# Substitutions in a minibinder against a Streptococcus restriction endonuclease subunit S

Target, possibly a single domain of the subunit: MFGDDSNFEKVLLSSVCDVRDGTHDSPKYVKKGFPLITSKNVTNGVIDFNNTNYISQLDFEKINQRSKVDYGDILLPMIGTIGNPVVVDTRKMFAIKNVALIKFYNESTVHNIYIKNLLTSFYFDKQVLQKIRGGTQKFIALRDIRGFQIPLPPLSLQNEFAEFVAQVDKSQFACQMAIKLWRNSLKSSII

Starting binder, a 64-residue minibinder: MRRRRRRRRMRRQLRRARRILRRARPGGNPDYFSVFFSILFDILYRLYGEDVAEFFRQLRRLAR

Predicted structure:
Amino acid sequence: MFGDDSNFEKVLLSSVCDVRDGTHDSPKYVKKGFPLITSKNVTNGVIDFNNTNYISQLDFEKINQRSKVDYGDILLPMIGTIGNPVVVDTRKMFAIKNVALIKFYNESTVHNIYIKNLLTSFYFDKQVLQKIRGGTQKFIALRDIRGFQIPLPPLSLQNEFAEFVAQVDKSQFACQMAIKLWRNSLKSSII
Amino acid sequence: MRRRRRRRRMRRQLRRARRILRRARPGGNPDYFSVFFSILFDILYRLYGEDVAEFFRQLRRLAR
């Protein structure tokens, strides 16, 4: 049975989520305006607002025509800290650059916590991260994120998983390095 | 946090993880089991390290 683990029914991430990215241009920075969040500001599971560049209201509005960030969305750095998704848990207004934005529909078939944990999982590593590591430089293209094939269990099971995660988050915080080491070890013991 | 409280919390969270894994294996369809096995292990190993590794090795053997 483990030899057939790759045979689960899959859907494209873009078929159940609205996957976009922020600007790839460098807008003019101003002293007083809206934060521009880049990969440098999305680290360690949080959005760091303390050391950002700022952009004008006009540039903010232009960028957000395509990439408005809402509470509960997922930010996924495309360069730099690749593979460190963050669920947006603030209502602060900001724009994004070189960061993927995964938005959820009002009556979604997927839970944002389930998707966030798939983005740190073996499935994302195998389909996306390992292919990039071998050849080109360290970045993820939007098409690679949109083409991520995911298992789609019943929403009730996703909700139970999300409730589990919420309880764990209340009680503890942990190190991402341990996850990477375990993931490599598990791959070798499964085969 | 005290070692006894940590271990009691760990056992509770392992019981919840096992329940999810049993629901993820609806007769003859182990594909949901594999994904939840992976993401539950990532979370719990990060918190508890080797203390949970044997539990998951045993669960993996049961999924055959």
């Amino acid at each position: 049975m483990f030899g057939d683990d790759s045979n689960f029914e899959k859907v494209l991430l873009s078929s159940v989520c609205d996957v976009r990215d922020g600007t790839h241009d460098s807008p003019k920075y101003v002293k007083k305006g809206f934060p521009l969040i880049t990969s440098k500001n999305v680290t360690n599971g949080v959005i760091d607002f303390n050391n950002t560049n700022y952009i004008s209201q006009l540039d903010f509005e232009k960028i957000n025509q395509r990439s408005k960030v809402d509470y509960g969305d997922i930010l996924l750095p495309m360069i730099g800290t690749i593979g460190n998704p963050v669920v947006v848990d603030t209502r602060k207004m900001f724009a994004i650059k070189n960061v993927a934005l995964i938005k959820f529909y009002n009556e979604s078939t997927v839970h944002n916590i389930y998707i966030k944990n798939l983005l740190t999982s073996f499935y994302f590593d195998k389909q996306v991260l390992q292919k990039i590591r071998g050849g080109t430089q360290k970045f993820i293209a939007l098409r690679d994120i949109r083409g991520f094939q995911i298992p789609l269990p019943p929403l009730s099971l996703q909700n139970e998983f999300a409730e589990f995660v919420a309880q764990v988050d209340k009680s503890q915080f942990a190190c991402q390095m341990a996850i990477k080491l375990w993931r490599n070890s598990l791959k070798s013991s499964i085969i | 946090m005290r070692r006894r409280r940590r271990r009691r919390r760990m056992r509770r969270q392992l019981r919840r993880a096992r329940r999810i894994l049993r629901r993820a294996r609806p007769g003859g369809n182990p594909d949901y089991f594999s994904v939840f096995f992976s993401i539950l292990f990532d979370i719990l190993y990060r918190l508890y390290g080797e203390d949970v590794a044997e539990f998951f090795r045993q669960l993996r053997r049961l999924a055959r």

The site was largely helical, comprising target residues Y114 to Y123 and S156 to Q172 with the P151 to P154 segment between them. The binder's first helix lay along target E160, F164, V168 and S171, and its second ran from the target prolines across F161 to Q172. All structures and binding outcomes here are computed predictions, with no experimental support. Each variant was made from the best design so far, the incumbent, and compared with it. Substitutions always refer to the binder.

(1) S34E, S38D and Y45R were combined. In the second helix, S34 and S38 only grazed the target near Y123, and Y45 had no stable contact. Predicted affinity fell relative to the starting design. D38 packed against target F2 and hydrogen-bonded to Y123, while E34 and R45 contributed little. These contacts did not explain the decline.

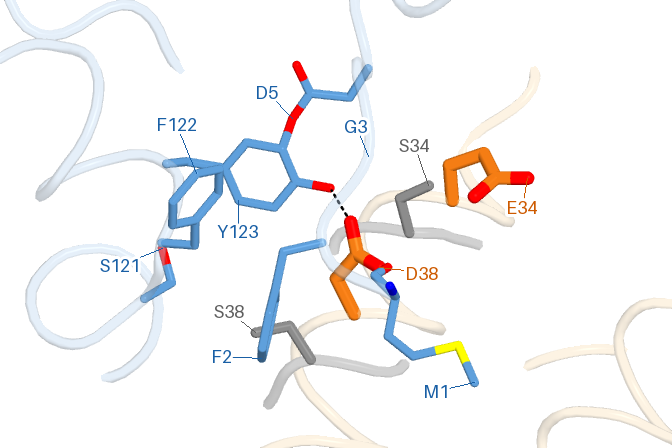
S34E and S38D near target F2, F122 and Y123, with old side chains in gray, new ones in orange and target residues in blue. The close-ups each come from a single predicted structure, whose polar contacts are dashed; the text goes by what most predictions agree on, which may be fewer bonds.

(2) A24D, S38K and L47A altered residues that, respectively, brushed target L157, brushed F122 and Y123, and packed against Q172. Incorporating them was predicted to reduce affinity sharply. No reliable binding mode emerged. Charges beside nonpolar surface and the loss of leucine packing were both plausible causes.

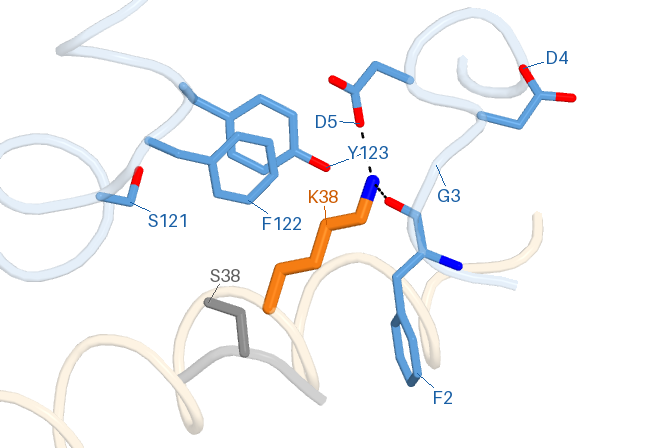
S38K near target F2, F122 and Y123.

(3) R23E, F41L and L47R came next. R23 formed a salt bridge with target E160 and a hydrogen bond to S156, F41 had no persistent partner, and L47 rested on Q172. The variant was predicted to associate far less readily than the incumbent. The binder shifted: E23 lay against target L157, R47 bonded to the D169 backbone, and binder R16 paired with E160. Binder L40 and I43 lost target F161. Charge reversal beside E160 may have helped displace the helices from this aromatic surface.

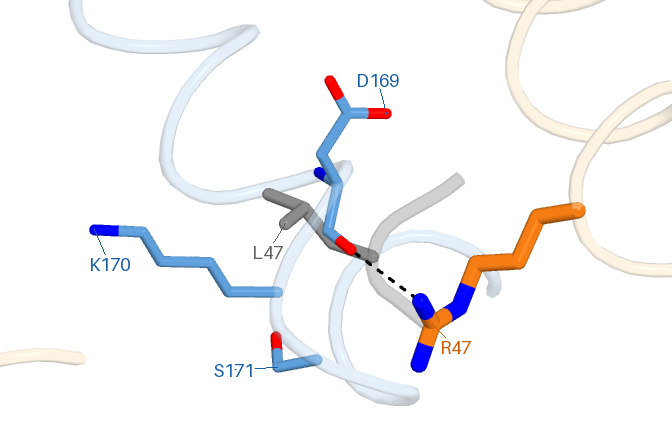
L47R near target D169, K170 and S171, with the old binder laid onto the new pose.

(4) F41Y added a hydroxyl to a second-helix residue with no steady target contact. Predicted affinity stayed about level, and the incumbent was retained. Y41 packed against target F2, a contact that seemed to matter little.

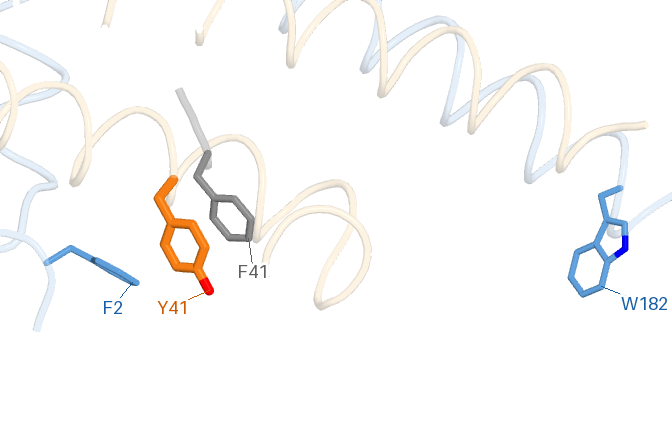
F41Y near target F2 and W182.

(5) R23L, Y32L and S34P were introduced together. R23 engaged target S156 and E160, Y32 covered P151 to P154 and hydrogen-bonded to the L152 backbone, and S34 scarcely reached the target. The substitutions were predicted to reduce affinity greatly. The complex could not be modelled with confidence. Lost polar contacts or a helix distorted by proline could have been responsible.

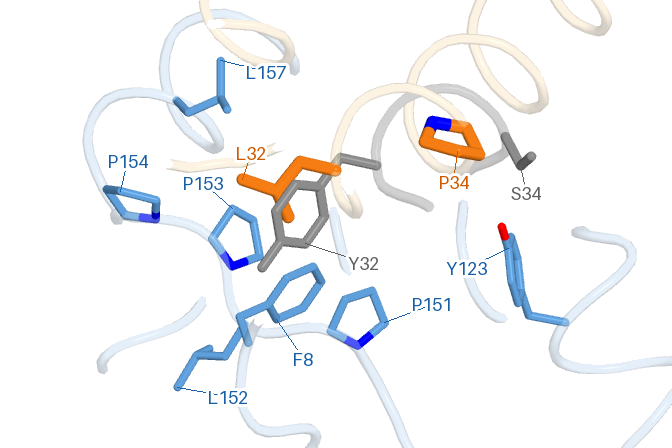
Y32L and S34P near target Y123 and P151 to P154.

(6) D31E lengthened an acidic side chain near the start of the second helix, where it lightly touched target N7 and F8. The variant was predicted to associate less readily than the incumbent. The pose shifted, with E31 meeting target P151 and binder I39 reaching S121. The shorter aspartate may have suited the position better, although the contacts did not show why.

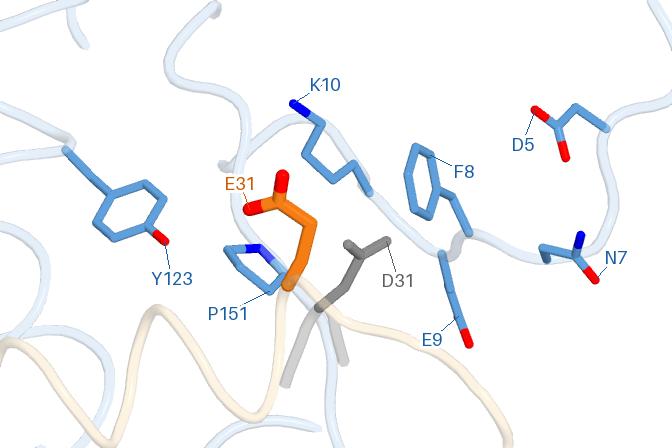
D31E near target N7, F8, K10 and P151.

(7) F41P replaced the phenylalanine in the middle of the second helix, which lacked a stable target partner. Predicted affinity fell steeply, and no dependable pose was found. Proline cannot donate a backbone hydrogen bond, so it probably disrupted the helix carrying the nearby contact residues L40, I43 and L44. The tolerance of tyrosine here fitted that reading.

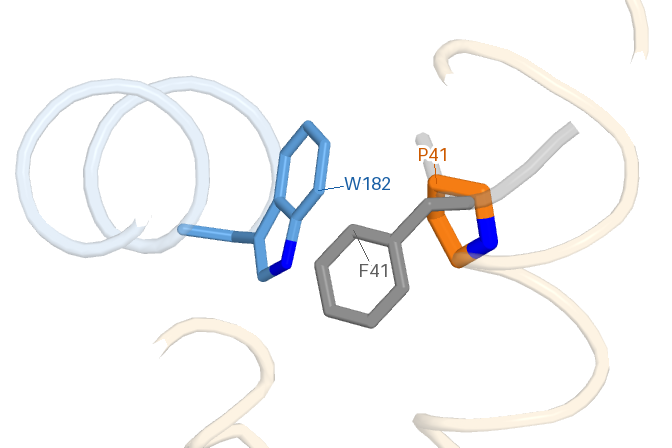
F41P near target W182, with the variant laid onto the earlier design's pose.

(8) R19P, Y32F and Y45F were combined. R19 formed a salt bridge with target E160, Y32 lay on the proline-rich segment, and Y45 made no lasting contact. Incorporating them was predicted to weaken binding markedly. The binder's placement became uncertain. A proline within the first helix, which also removed a salt bridge, was the likeliest cause, but it was not tested alone.

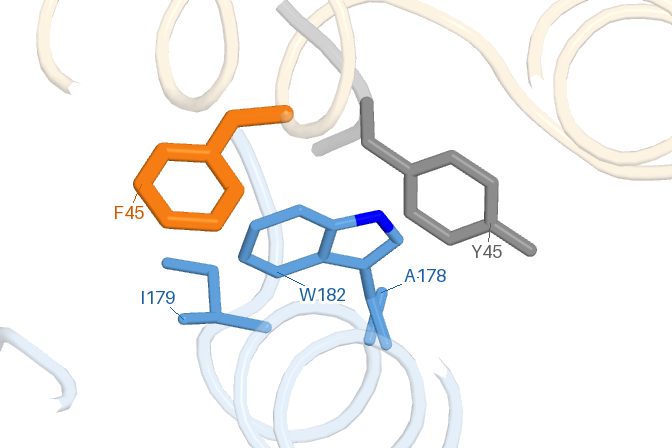
Y45F near target A178, I179 and W182, with the variant laid onto the earlier design's pose.

(9) R16K, L44I and R46P changed two residues packed against target F164 and one, R46, with no regular contact. The variant was predicted to associate much less readily than the incumbent. It had no well-defined pose. A proline in the second helix was again suspect, though altered packing on target F164 could have contributed.

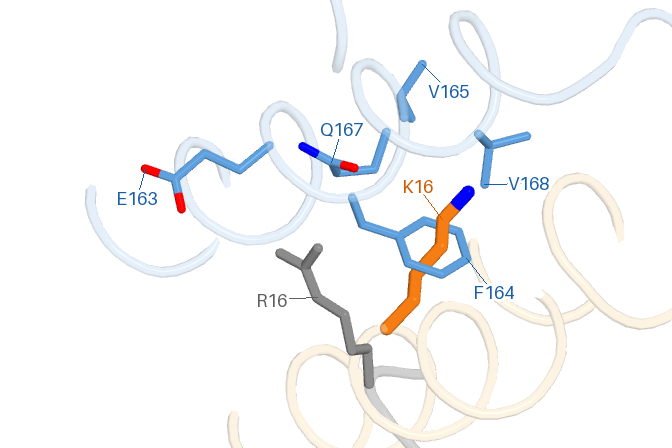
R16K near target E163, F164 and Q167, with the variant laid onto the earlier design's pose.

(10) F36L replaced a second-helix ring nestled among target Y114, P153, L157 and F161. Predicted affinity was essentially unchanged, and the incumbent stood. L36 kept only the L157 contact, binder D31 gained target N7, and binder Q13 lost its hydrogen bond to S171. A smaller hydrophobic residue apparently sufficed here.

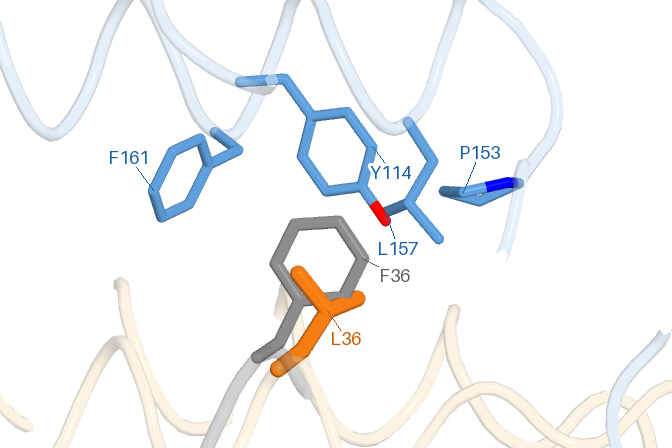
F36L among target Y114, P153, L157 and F161.

(11) A24N, V35T and L44V were made together. A24 grazed target L157, V35 packed against Y123 and P151, and L44 against F164. They were predicted to reduce affinity severely. No credible complex was obtained. Added polarity at positions 24 and 35 and a shorter side chain at 44 may jointly have eroded the hydrophobic face.

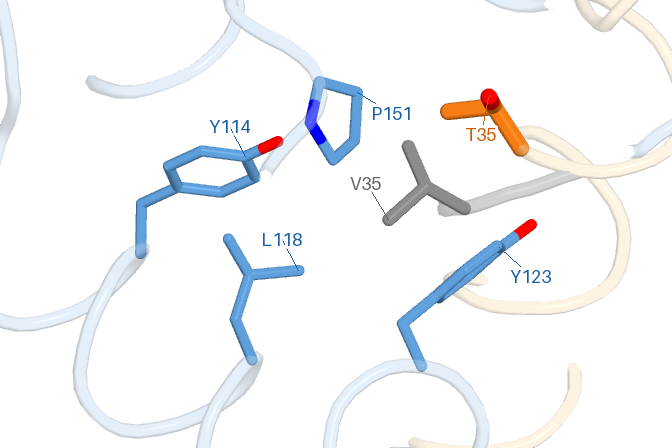
V35T near target Y114, L118, Y123 and P151, with the variant laid onto the earlier design's pose.

(12) R16M replaced a first-helix arginine lying against target F164. The variant was predicted to associate more readily and became the incumbent. M16 packed against both F164 and Q167 of the target, while binder R19 gained packing on E160 and I20 on F161. Methionine probably offered the ring a flexible nonpolar partner without holding a charge beside it.

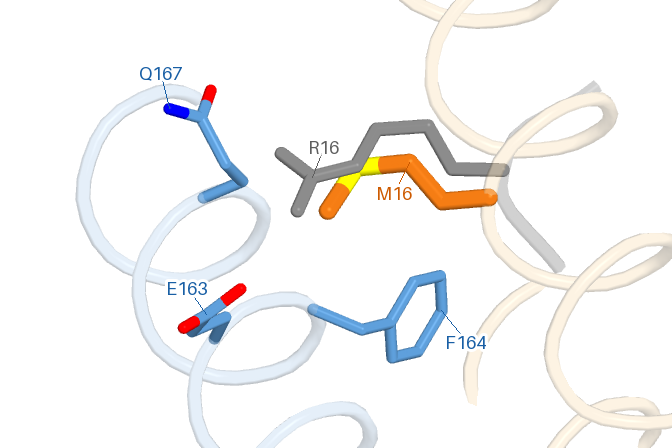
R16M near target E163, F164 and Q167.

(13) Q13H altered a first-helix residue that packed against target V168 and hydrogen-bonded to S171. Predicted affinity remained about level with the R16M incumbent, which was kept. H13 retained the packing without the hydrogen bond, suggesting that this bond was dispensable.

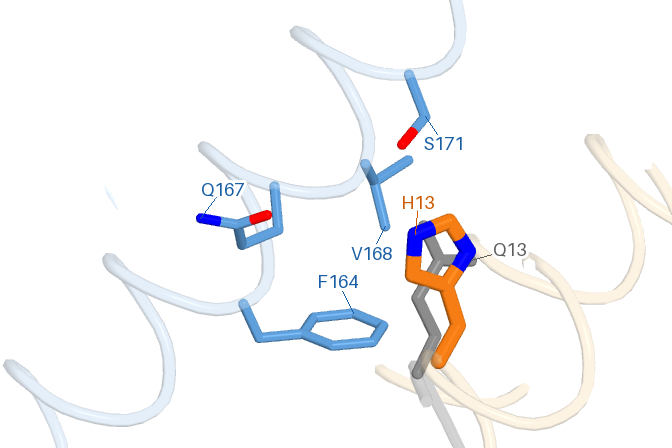
Q13H near target V168 and S171.

(14) R23Y, P30R and S38V followed. In the incumbent, R23 contacted target S156, L157 and E160, P30 packed against F8, and S38 against F2. Incorporating these substitutions was predicted to reduce affinity substantially. Y23 kept target S156 and L157 but lost E160, R30 formed a salt bridge with target E9, and V38 stayed on F2. The packing that binder R19 and I20 had gained with R16M disappeared. The new salt bridge seemingly could not offset a looser first helix.

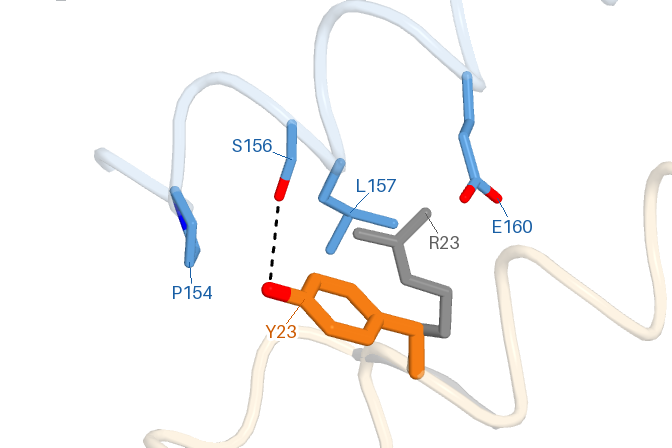
R23Y near target S156, L157 and E160.

(15) R9H, S34T and F41Y changed residues that, respectively, packed against target S171, skimmed D5 and Y123, and now touched F2. The variant was predicted to associate about as readily as the incumbent and was not adopted. H9 stayed on target S171, T34 remained marginal, and Y41 met M1. Binder R12 gained target Q167, while R23 lost its bond to S156. These peripheral positions appeared tolerant.

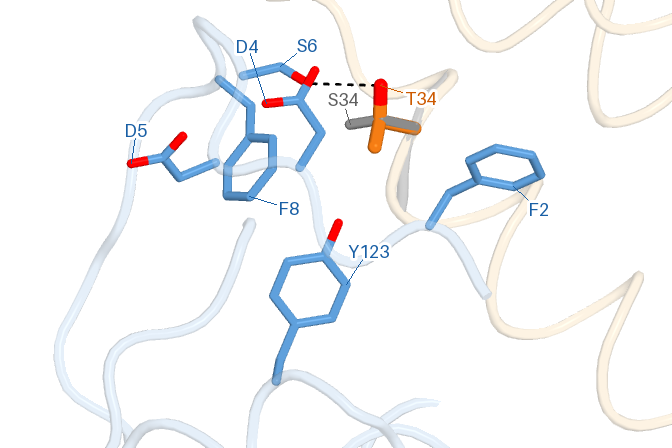
S34T near target F2, D5, S6 and Y123.

(16) G27L, Y32I and I39M were combined. G27, late in the first helix, had no stable contact. Y32 covered target F8 and P151 to P154, and I39 packed against N117, S121 and F161. Predicted affinity rose, and this variant became the incumbent. L27 reached target P154, I32 touched only P153, and M39 settled among Y114, N117, L118 and F161. Binder I20 gained target L157, and D31 formed a salt bridge with K10 and a hydrogen bond to Y123. Broader nonpolar packing and these polar contacts probably outweighed the lost tyrosine interactions, but the individual contributions were not resolved.

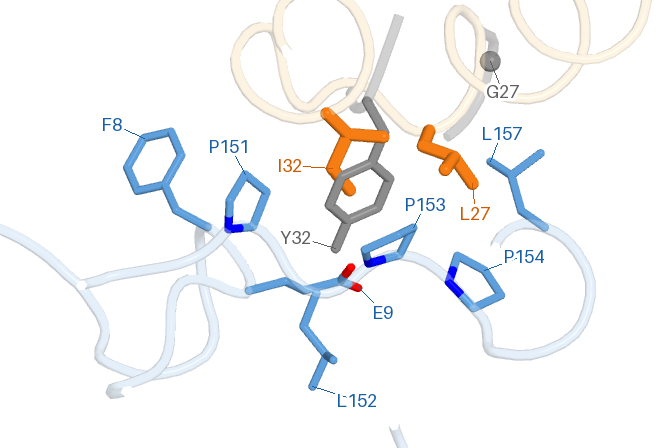
Y32I and G27L near target P151 to P154 and L157.

(17) M39K replaced the methionine lodged among target Y114, N117, L118 and F161. Incorporating it was predicted to reduce affinity drastically. The model no longer placed the binder reliably. Lysine resembles methionine in length, so the likely cause was an unpaired charge in a largely hydrophobic pocket.

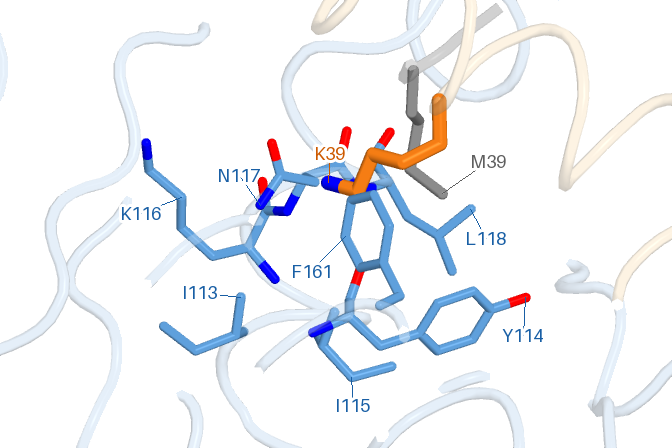
M39K near target Y114, N117, L118 and F161, with the variant laid onto the earlier design's pose.

(18) M16D, S34V and S38I were made together. M16 packed against target F164 and Q167, S34 grazed F122, and S38 rested on it. The variant was predicted to associate far less readily than the incumbent. D16 kept only target F164, V34 lost contact, and I38 hardly reached F122. Binder Q13 lost target V168, and I20 lost L157 and F161. A short acidic residue beside F164 may have unsettled the first helix, although the other substitutions could share responsibility.

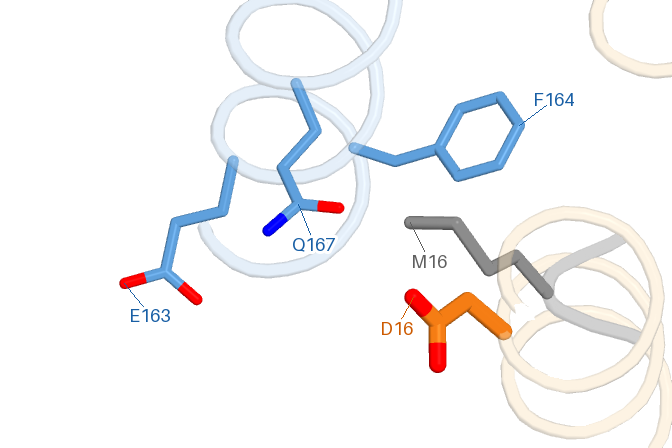
M16D near target E163, F164 and Q167.

The best design was variant 16, carrying R16M, G27L, Y32I and I39M. It had a confidently modelled interface and was predicted to bind far better than the starting design.

Final binder: MRRRRRRRRMRRQLRMARRILRRARPLGNPDIFSVFFSMLFDILYRLYGEDVAEFFRQLRRLAR

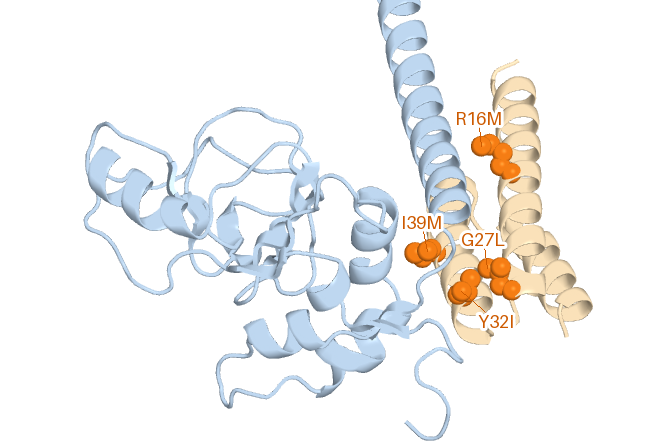
The whole final complex, with the target in pale blue, the binder in pale orange and side chains that differ from the start as orange spheres.

The predictions favored two intact helices presenting nonpolar side chains to target L157, F161, F164 and V168. Binder M16, I20, F36, M39, L40, I43, L44 and L47 formed this face. Methionine was preferred to arginine at 16, position 39 called for an uncharged hydrophobic residue, and position 36 accepted phenylalanine or leucine. Aliphatic L27, I32 and V35 covered the target prolines, though their benefit was not tested individually.

At the rim, the favored design kept R19 and R23 opposite target E160, and D31 by target K10 and Y123. Binder positions 9, 13, 34 and 41 tolerated modest changes. The predictions argued against proline inside either contact helix and against charge in the hydrophobic face. Replacing R23 or S38 was also associated with lower predicted affinity, but only ever alongside other substitutions.